# Mutating a nanobody against a Brevibacillus response regulator

The target was a Brevibacillus response regulator, or possibly one domain of it: MVKAILIDDERLALLHLKNMLEQVNLDVEVIGTFTDPLAAMHAVIEQKPDVVFADIYMPGIDGLEMGRQLKATAPEIEIVFVTGDERFVMDAFELQAFDYMMKPLGLGRLQKTMARLKKKAGPGEPNDSTATNSDCKSIHRAL

The starting binder was a 112-residue nanobody: EVQLVESGGGLVQAGGSLRLSCVASGIISDNNWMAWYRQPPGNERDWVATILKSATGYADSVKGRFTVSRDNAKNTLYLQMNSLEPEDTATYYCWDYQRKIWGQGTLVTVSS

Backbone model:
């Protein structure tokens, strides 16, 4: 069972992502949803999910800085960005994000990411920084 | 080796205020991800407040009453506690997420 925490300052985006994860028909448990990035970071460290889904644009601290801090502090936790802005794909790659997905999020795109994540979460392997497959036109193989 | 030393705890009546300090023996900056935790008697440590760069976050139980801040020139993290309640009675610890070090704690007792 993959444990996920979802982070987005818009509650409707959180609900939509949660509903899509349930439709992917994978063994995924959403153990928390957060609109406040610092409260989310505390929960991530305390509950140690397998994956964090995070928007980049949030008040106070952006998702990239949150991702850098989480990777530095708990590198075993995978980070997937879900955002409306394609300009940060290289920043996500540099911090070793697991994936970078564009809003509006398609079910098929999410299924691909979750399948890769479940394969990595198998026999307890540590953080895997291999490239991810993305449908972003500019650098979908960079990650 | 960096150490964190909390101070400013004590006995205070309900409705009162107290300011805690956490002095680091090394440099802290805006890039340090730091927090306050508290441990009520006989219970586990609970998150209270977090600061990273200009952003702050608070547990629901303290939001609007507590303020976390820091003074990088003094290598000090602060917790301003207002409108204290008996439920705030605990040992308060500061925590550095990057260095993974705790302070030794300072006791706050709020009497009715």
């Amino acid at each position: 069972m993959v444990k996920a925490i979802l982070i987005d300052d818009e509650r409707l985006a959180l609900l939509h992502l949660k509903n899509m994860l349930e439709q992917v028909n994978l063994d995924v448990e959403v153990i928390g949803t957060f609109t406040d990035p610092l409260a989310a970071m505390h929960a991530v460290i305390e509950q140690k999910p397998d994956v964090v889904f995070a928007d980049i644009y949030m008040p106070g601290i952006d998702g990239l800085e949150m991702g850098r801090q989480l990777k530095a502090t708990a590198p075993e936790i995978e980070i997937v960005f879900v955002t409306g802005d394609e300009r940060f794909v290289m920043d996500a790659f540099e911090l070793q994000a697991f994936d970078y997905m564009m809003k509006p999020l398609g079910l098929g795109r999410l299924q691909k990411t979750m399948a890769r994540l479940k394969k990595k979460a198998g026999p307890g392997e540590p953080n895997d920084s291999t490239a991810t497959n993305s449908d972003c036109k500019s650098i979908h193989r960079a990650l | 080796e960096v150490q964190l030393v909390e101070s400013g705890g004590g006995l205070v009546q309900a409705g009162g205020s107290l300011r805690l300090s956490c002095v680091a023996s090394g440099i802290i900056s805006d890039n340090n991800w730091m927090a306050w935790y508290r441990q009520p008697p006989g219970n586990e440590r609970d998150w209270v407040a977090t600061i990273l760069k200009s952003a702050t976050g608070y547990a629901d139980s303290v939001k609007g009453r507590f303020t976390v801040s820091r003074d990088n020139a003094k290598n000090t993290l602060y917790l301003q506690m207002n409108s204290l309640e008996p439920e705030d009675t605990a040992t308060y610890y500061c925590w550095d997420y990057q260095r993974k070090i705790w302070g030794q704690g300072t006791l706050v007792t709020v009497s009715s």

Both chains are numbered sequentially, without an antibody numbering scheme. The target site was largely helical, with nonpolar L38, M41, I45 and loop residue I61 bordered by polar D36, H42, E65, Q69 and T73. All structures and binding outcomes described here were computed, not measured.

## Round 1: W to Y at position 33, K to R at 53, T to R at 56

Binder W33, in CDR1, lay against target M41, I45, Q69, L70 and T73. In CDR2, K53 met target E65, and T56 grazed target L38. The variant was predicted to bind far less strongly than the starting design. It could not be placed reliably. Losing the broad tryptophan ring may have mattered, but the mutations were not separated.

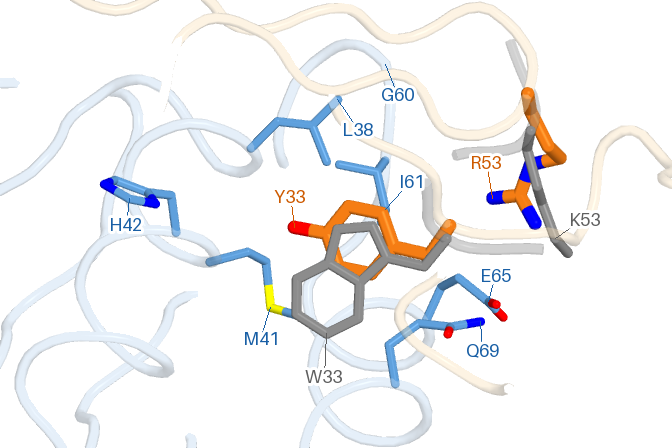
W to Y at position 33 and K to R at 53 near target M41, E65 and Q69, with old side chains gray, new ones orange and target residues blue. Only one of the repeated predictions is pictured each time, with dashes for its possible hydrogen bonds; the text goes by what most predictions agree on, which may be fewer bonds.

## Round 2: N to S at position 32

Binder N32, in CDR1, had no persistent contact with the target. Here the predicted binding was stronger than that of the running best, and the mutation was kept. Serine made no lasting contact either, so the contacts did not explain the gain.

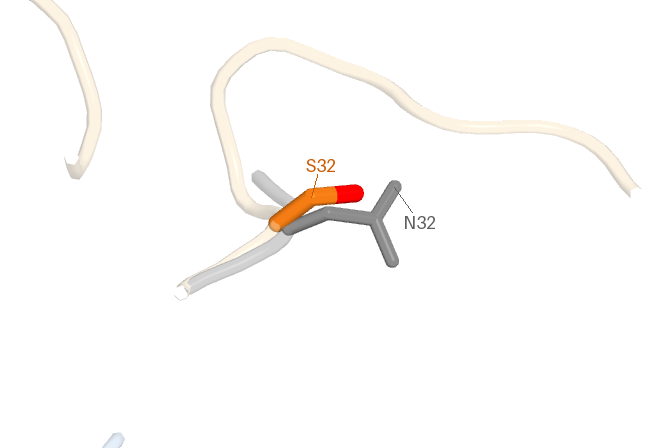
N to S at position 32, with no target residue close enough to draw.

## Round 3: T to L at position 50, S to I at 54, Y to S at 97

In CDR2, T50 rested on target L38 and S54 brushed target G60, while Y97 in CDR3 lay on target I45. These changes brought a steep decline in predicted binding, and no dependable pose emerged. Leucine may have crowded target L38, or serine left target I45 uncovered.

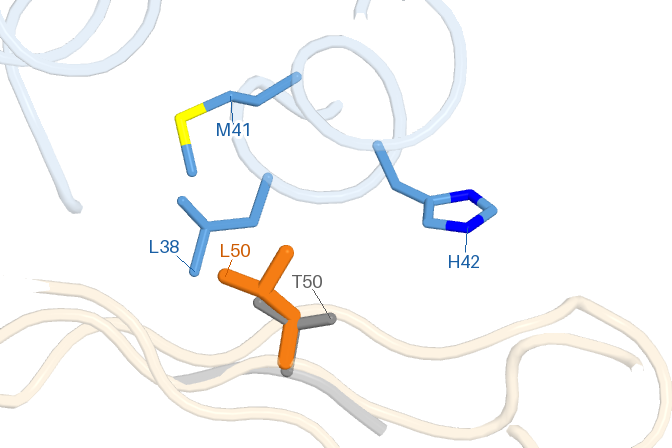
T to L at position 50, beside target L38, M41 and H42.

## Round 4: A to G at position 55, T to K at 56, G to D at 57

Binder A55 touched target L38, G60 and I61. Its CDR2 neighbours skimmed the target, T56 at L38 and G57 at D36 and L38. Once mutated, the binder was expected to grip far more loosely than the running best. Its placement was uncertain. Possible causes included the lost alanine methyl and a new negative charge near target D36.

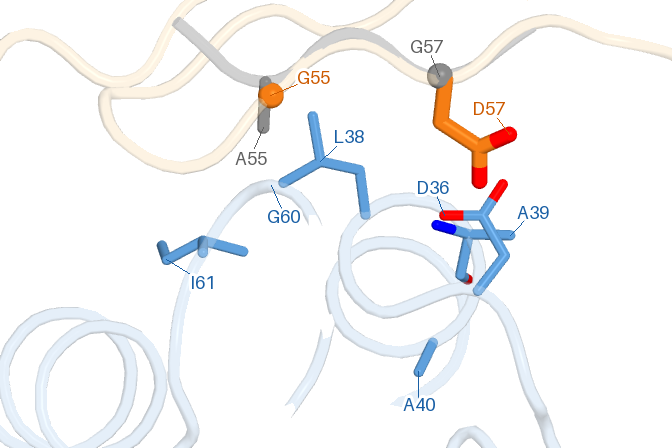
G to D at position 57 and A to G at 55, laid onto the earlier pose near target D36, L38 and I61.

## Round 5: G to S at position 57

Binder G57 lay just within reach of target D36 and L38. Against the running best, the computed outcome was positive for binding, and serine was carried forward. It settled against target L38 while binder K53 gained target I61, although binder Y37, W47 and A55 lost contacts with target H42, A39 and G60, respectively. A small side chain probably filled space that glycine had left empty.

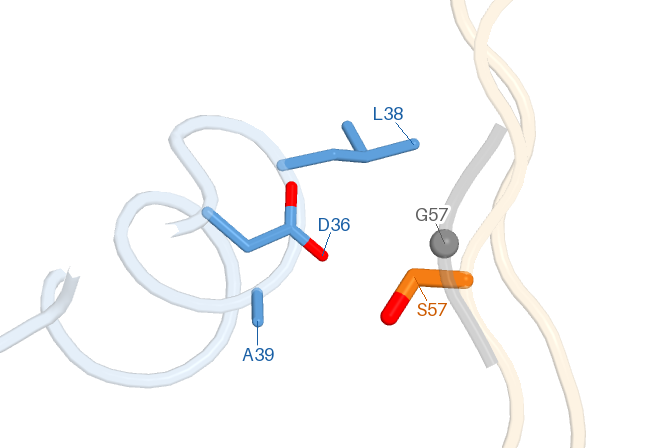
G to S at position 57, beside target D36, L38 and A39.

## Round 6: L to T at position 52

Binder L52, in CDR2, sat against target M41, I61 and Q69. Predicted binding fell sharply, and no reliable complex was obtained. Threonine's hydroxyl and branching near the backbone may have suited this largely nonpolar patch poorly.

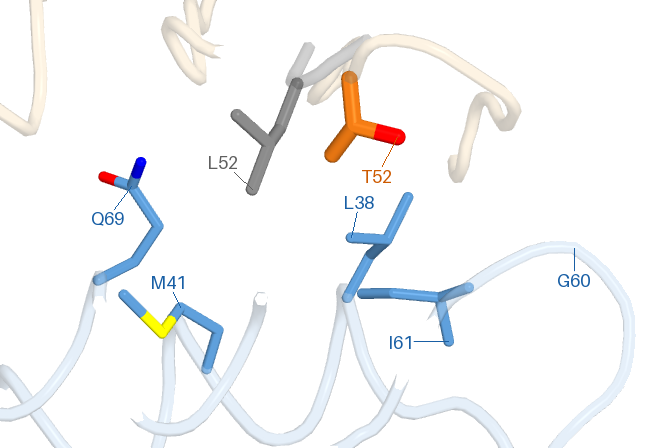
L to T at position 52, near target M41, I61 and Q69.

## Round 7: Y to F at position 58

Binder Y58, in CDR2, made no steady contact. The variant seemed, by prediction, to bind about as strongly as the running best, which was retained. Phenylalanine also stayed clear of the target, suggesting that the hydroxyl mattered little. Elsewhere, binder Y37 hydrogen-bonded to target H42 and binder A55 regained target G60, without evident benefit.

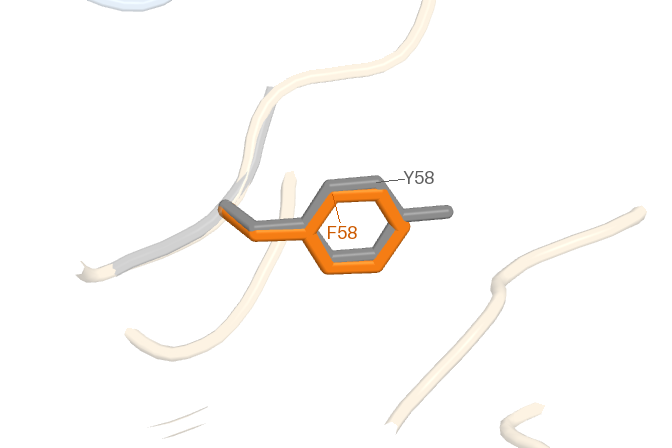
Y to F at position 58, with the old binder laid onto the new pose and no target residue near enough to draw.

## Round 8: N to D at position 31, L to A at 52, Y to F at 58

The backbone of binder N31, in CDR1, hydrogen-bonded to target Q69. Binder L52 touched target M41, I61 and Q69, and Y58 had no regular partner. This variant's modelled binding was far weaker than that of the running best, and its pose was unresolved. F58 had been neutral alone, so suspicion fell on the new charge, the shortened side chain at 52, or their combination.

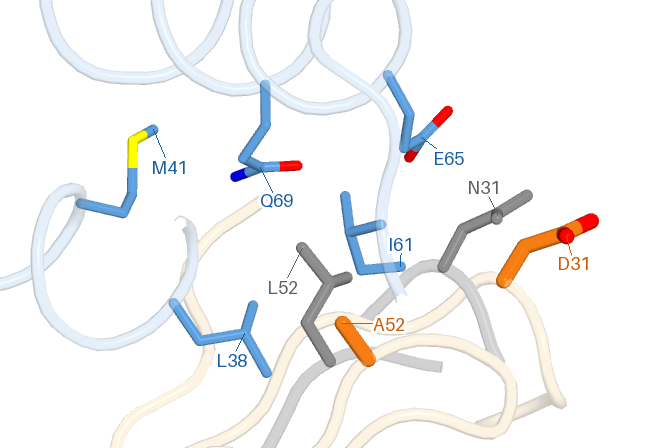
L to A at position 52 and N to D at 31, near target M41, I61, E65 and Q69.

## Round 9: L to Y at position 52, A to Y at 55, T to S at 56

Binder L52 covered target M41, I61 and Q69, A55 touched target I61, and T56 grazed target L38. The result was a decline in predicted binding. Y52 hydrogen-bonded to target E65 and Q69 and reached L38, but left M41. Y55 added target G60, and S56 still only grazed the target. Binder K53 formed a salt bridge with target E65 but lost I61, and binder N31 lost its hydrogen bond. The new polar contacts apparently did not repay the disturbance caused by the bulky rings.

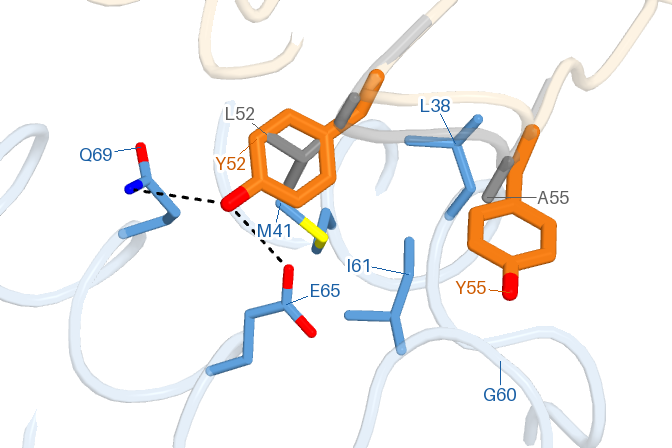
L to Y at position 52 and A to Y at 55, near target L38, I61, E65 and Q69.

## Round 10: K to Y at position 53

Binder K53 lay along target I61 and E65. With tyrosine there, the binder was expected to hold the target more loosely than the running best did. It adopted a different pose, with Y53 touching target M102 and hydrogen-bonding to its backbone. The positive charge near target E65 may have helped anchor the original orientation.

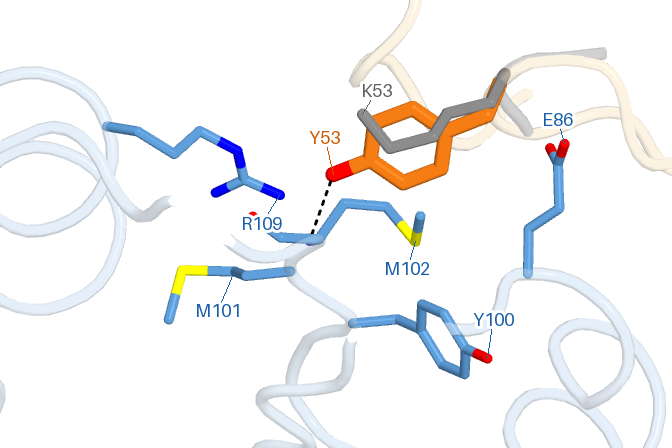
K to Y at position 53, with the old binder laid onto the new pose near target Y100, M101 and M102.

## Round 11: N to D at position 31, A to L at 55, Q to S at 98

The backbone of binder N31 and the CDR3 residue Q98 both hydrogen-bonded to target Q69, while A55 touched target I61. The computed outcome was strongly negative for binding. D31 and S98 kept those bonds and L55 added target G60, but binder K53 lost target I61. D31 also sat close to the like-charged target E65. Repulsion there could have contributed both here and in round 8, though it was never tested alone.

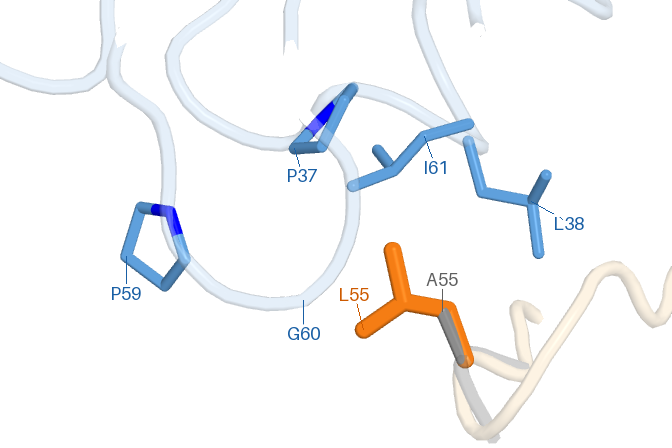
A to L at position 55, with the old binder laid onto the new pose near target L38, G60 and I61.

## Round 12: Q to N at position 98

Binder Q98 formed a hydrogen bond with target Q69. Predicted binding was essentially flat, and the running best stood. Asparagine preserved the bond, suggesting that a shorter polar side chain could serve equally well.

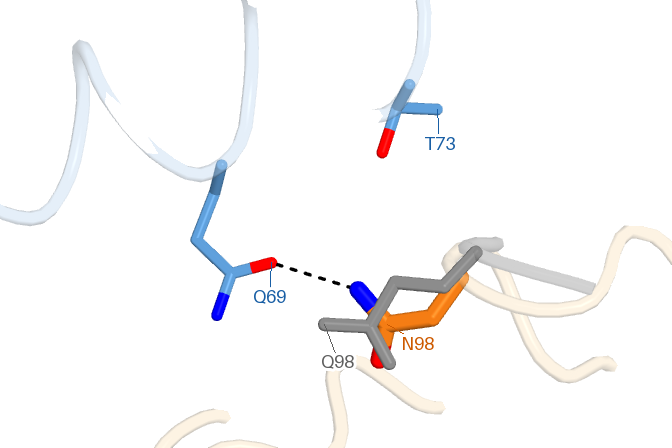
Q to N at position 98, beside target Q69 and T73.

## Round 13: Q to F at position 98

The mutation replaced the same binder glutamine, the partner of target Q69. The variant was predicted to bind less strongly than the running best. F98 leaned on target A72, but its ring could not supply the hydrogen bond, which probably accounted for the loss.

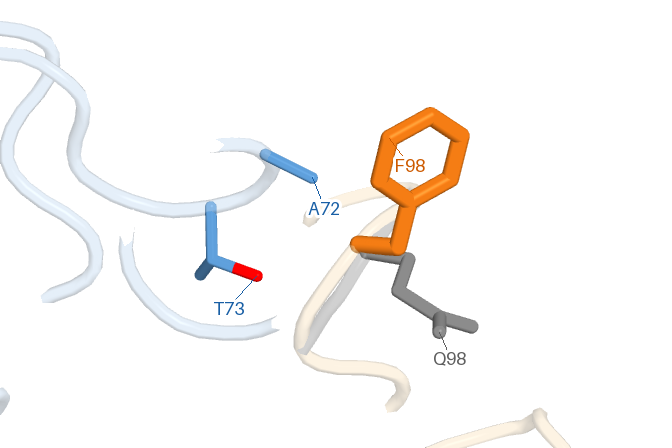
Q to F at position 98, with the old binder laid onto the new pose near target A72 and T73.

## Round 14: L to A at position 52, S to R at 54, Q to T at 98

Binder L52 contacted target M41, I61 and Q69, S54 had no stable partner, and Q98 bonded to target Q69. Predicted binding was stronger than that of the running best, and all three mutations were adopted.

The pose shifted. A52 touched target L38 and I61, T98 kept the bond to target Q69, and R54 made no lasting contact. Binder W33 exchanged target I45 and L70 for L38, I61 and M66, while binder N31 lost its backbone bond. Alanine may have made room for the tryptophan, but it had also appeared in the poor variant of round 8, so any benefit seemed to depend on context. No mutation could be credited alone.

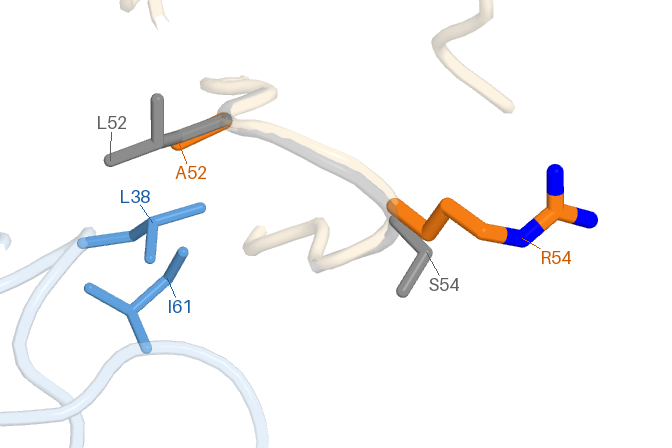
L to A at position 52 and S to R at 54, with the old binder laid onto the new pose near target L38 and I61.

## Round 15: W to M at position 33, T to S at 50, T to L at 98

Binder W33 now spanned target L38, M41, I61, M66 and Q69. T50 rested on target L38, and T98 bonded to target Q69. The changes produced a large decline in predicted binding.

In a shifted pose, S50 retained target L38, but M33 lost target M66 and L98 only skimmed target Q69, A72 and T73. The backbones of binder N31 and M33 bonded to target Q69, while binder K53 lost target I61 and its salt bridge to E65. Removing both the large ring and the polar group at 98 plausibly loosened the interface.

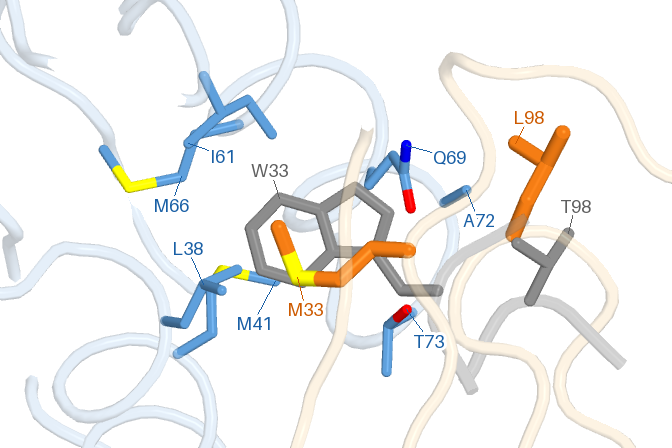
W to M at position 33 and T to L at 98, near target M41, M66, Q69 and T73.

## Round 16: T to K at position 50, S to T at 57, Y to M at 97

Binder T50 and S57 touched target L38, and S57 also hydrogen-bonded to target D36. Binder Y97 covered target M41, I45 and Q69, with a backbone bond to T73. Once mutated, the binder was expected to grip far more loosely than the running best, and no trustworthy pose was found. As in round 3, enlarging position 50 and removing the ring at 97 were both plausible causes.

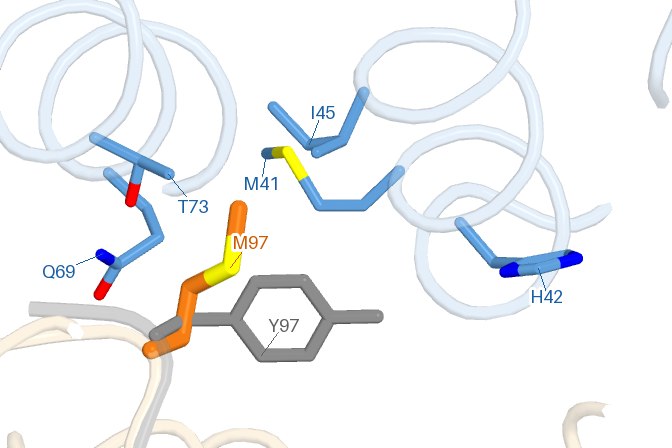
Y to M at position 97, laid onto the earlier pose near target M41, I45 and Q69.

## The resulting design and the target's preferences

The overall best design came from round 14: EVQLVESGGGLVQAGGSLRLSCVASGIISDNSWMAWYRQPPGNERDWVATIAKRATSYADSVKGRFTVSRDNAKNTLYLQMNSLEPEDTATYYCWDYTRKIWGQGTLVTVSS

It carried S32, A52, R54, S57 and T98, and was predicted to bind far more strongly than the starting nanobody, with moderate confidence in its interface.

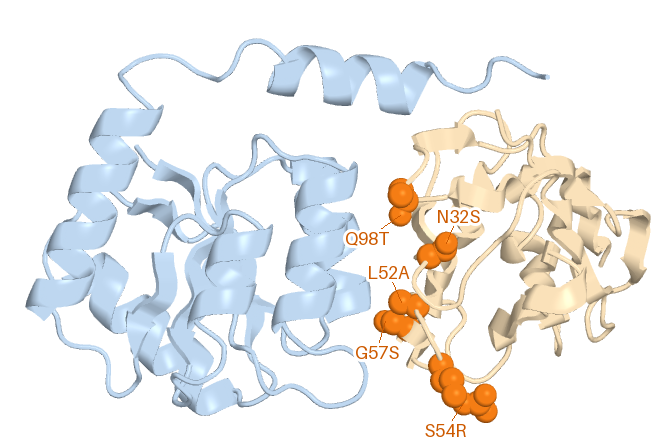
The final complex, with the target pale blue, the binder pale orange and side chains that differ from the start as orange spheres.

The predictions favored aromatic cover for the target's nonpolar patch, with binder W33 over L38, M41, I61 and M66, and binder Y97 over M41 and I45. Both were replaced only alongside other mutations, always at a large predicted cost. Compact binder residues T50, A52, A55 and S57 surrounded target L38, with A52 favored only in company with R54 and T98.

At the rim, the predictions favored lysine at binder position 53 facing target E65, serine at 57 beside target D36, and a hydrogen-bonding side chain at 98 for target Q69. Further support came from binder framework residues Y37 and W47 at target H42, binder R45 at target H140, and binder K100 at target T73.

The predictions argued against tyrosine at binder position 53, threonine at 52 and nonpolar residues at 98. Less certainly, because these changes came in combinations, they also disfavored bulk at 50, 52 and 55, and acidic residues near target D36 or E65.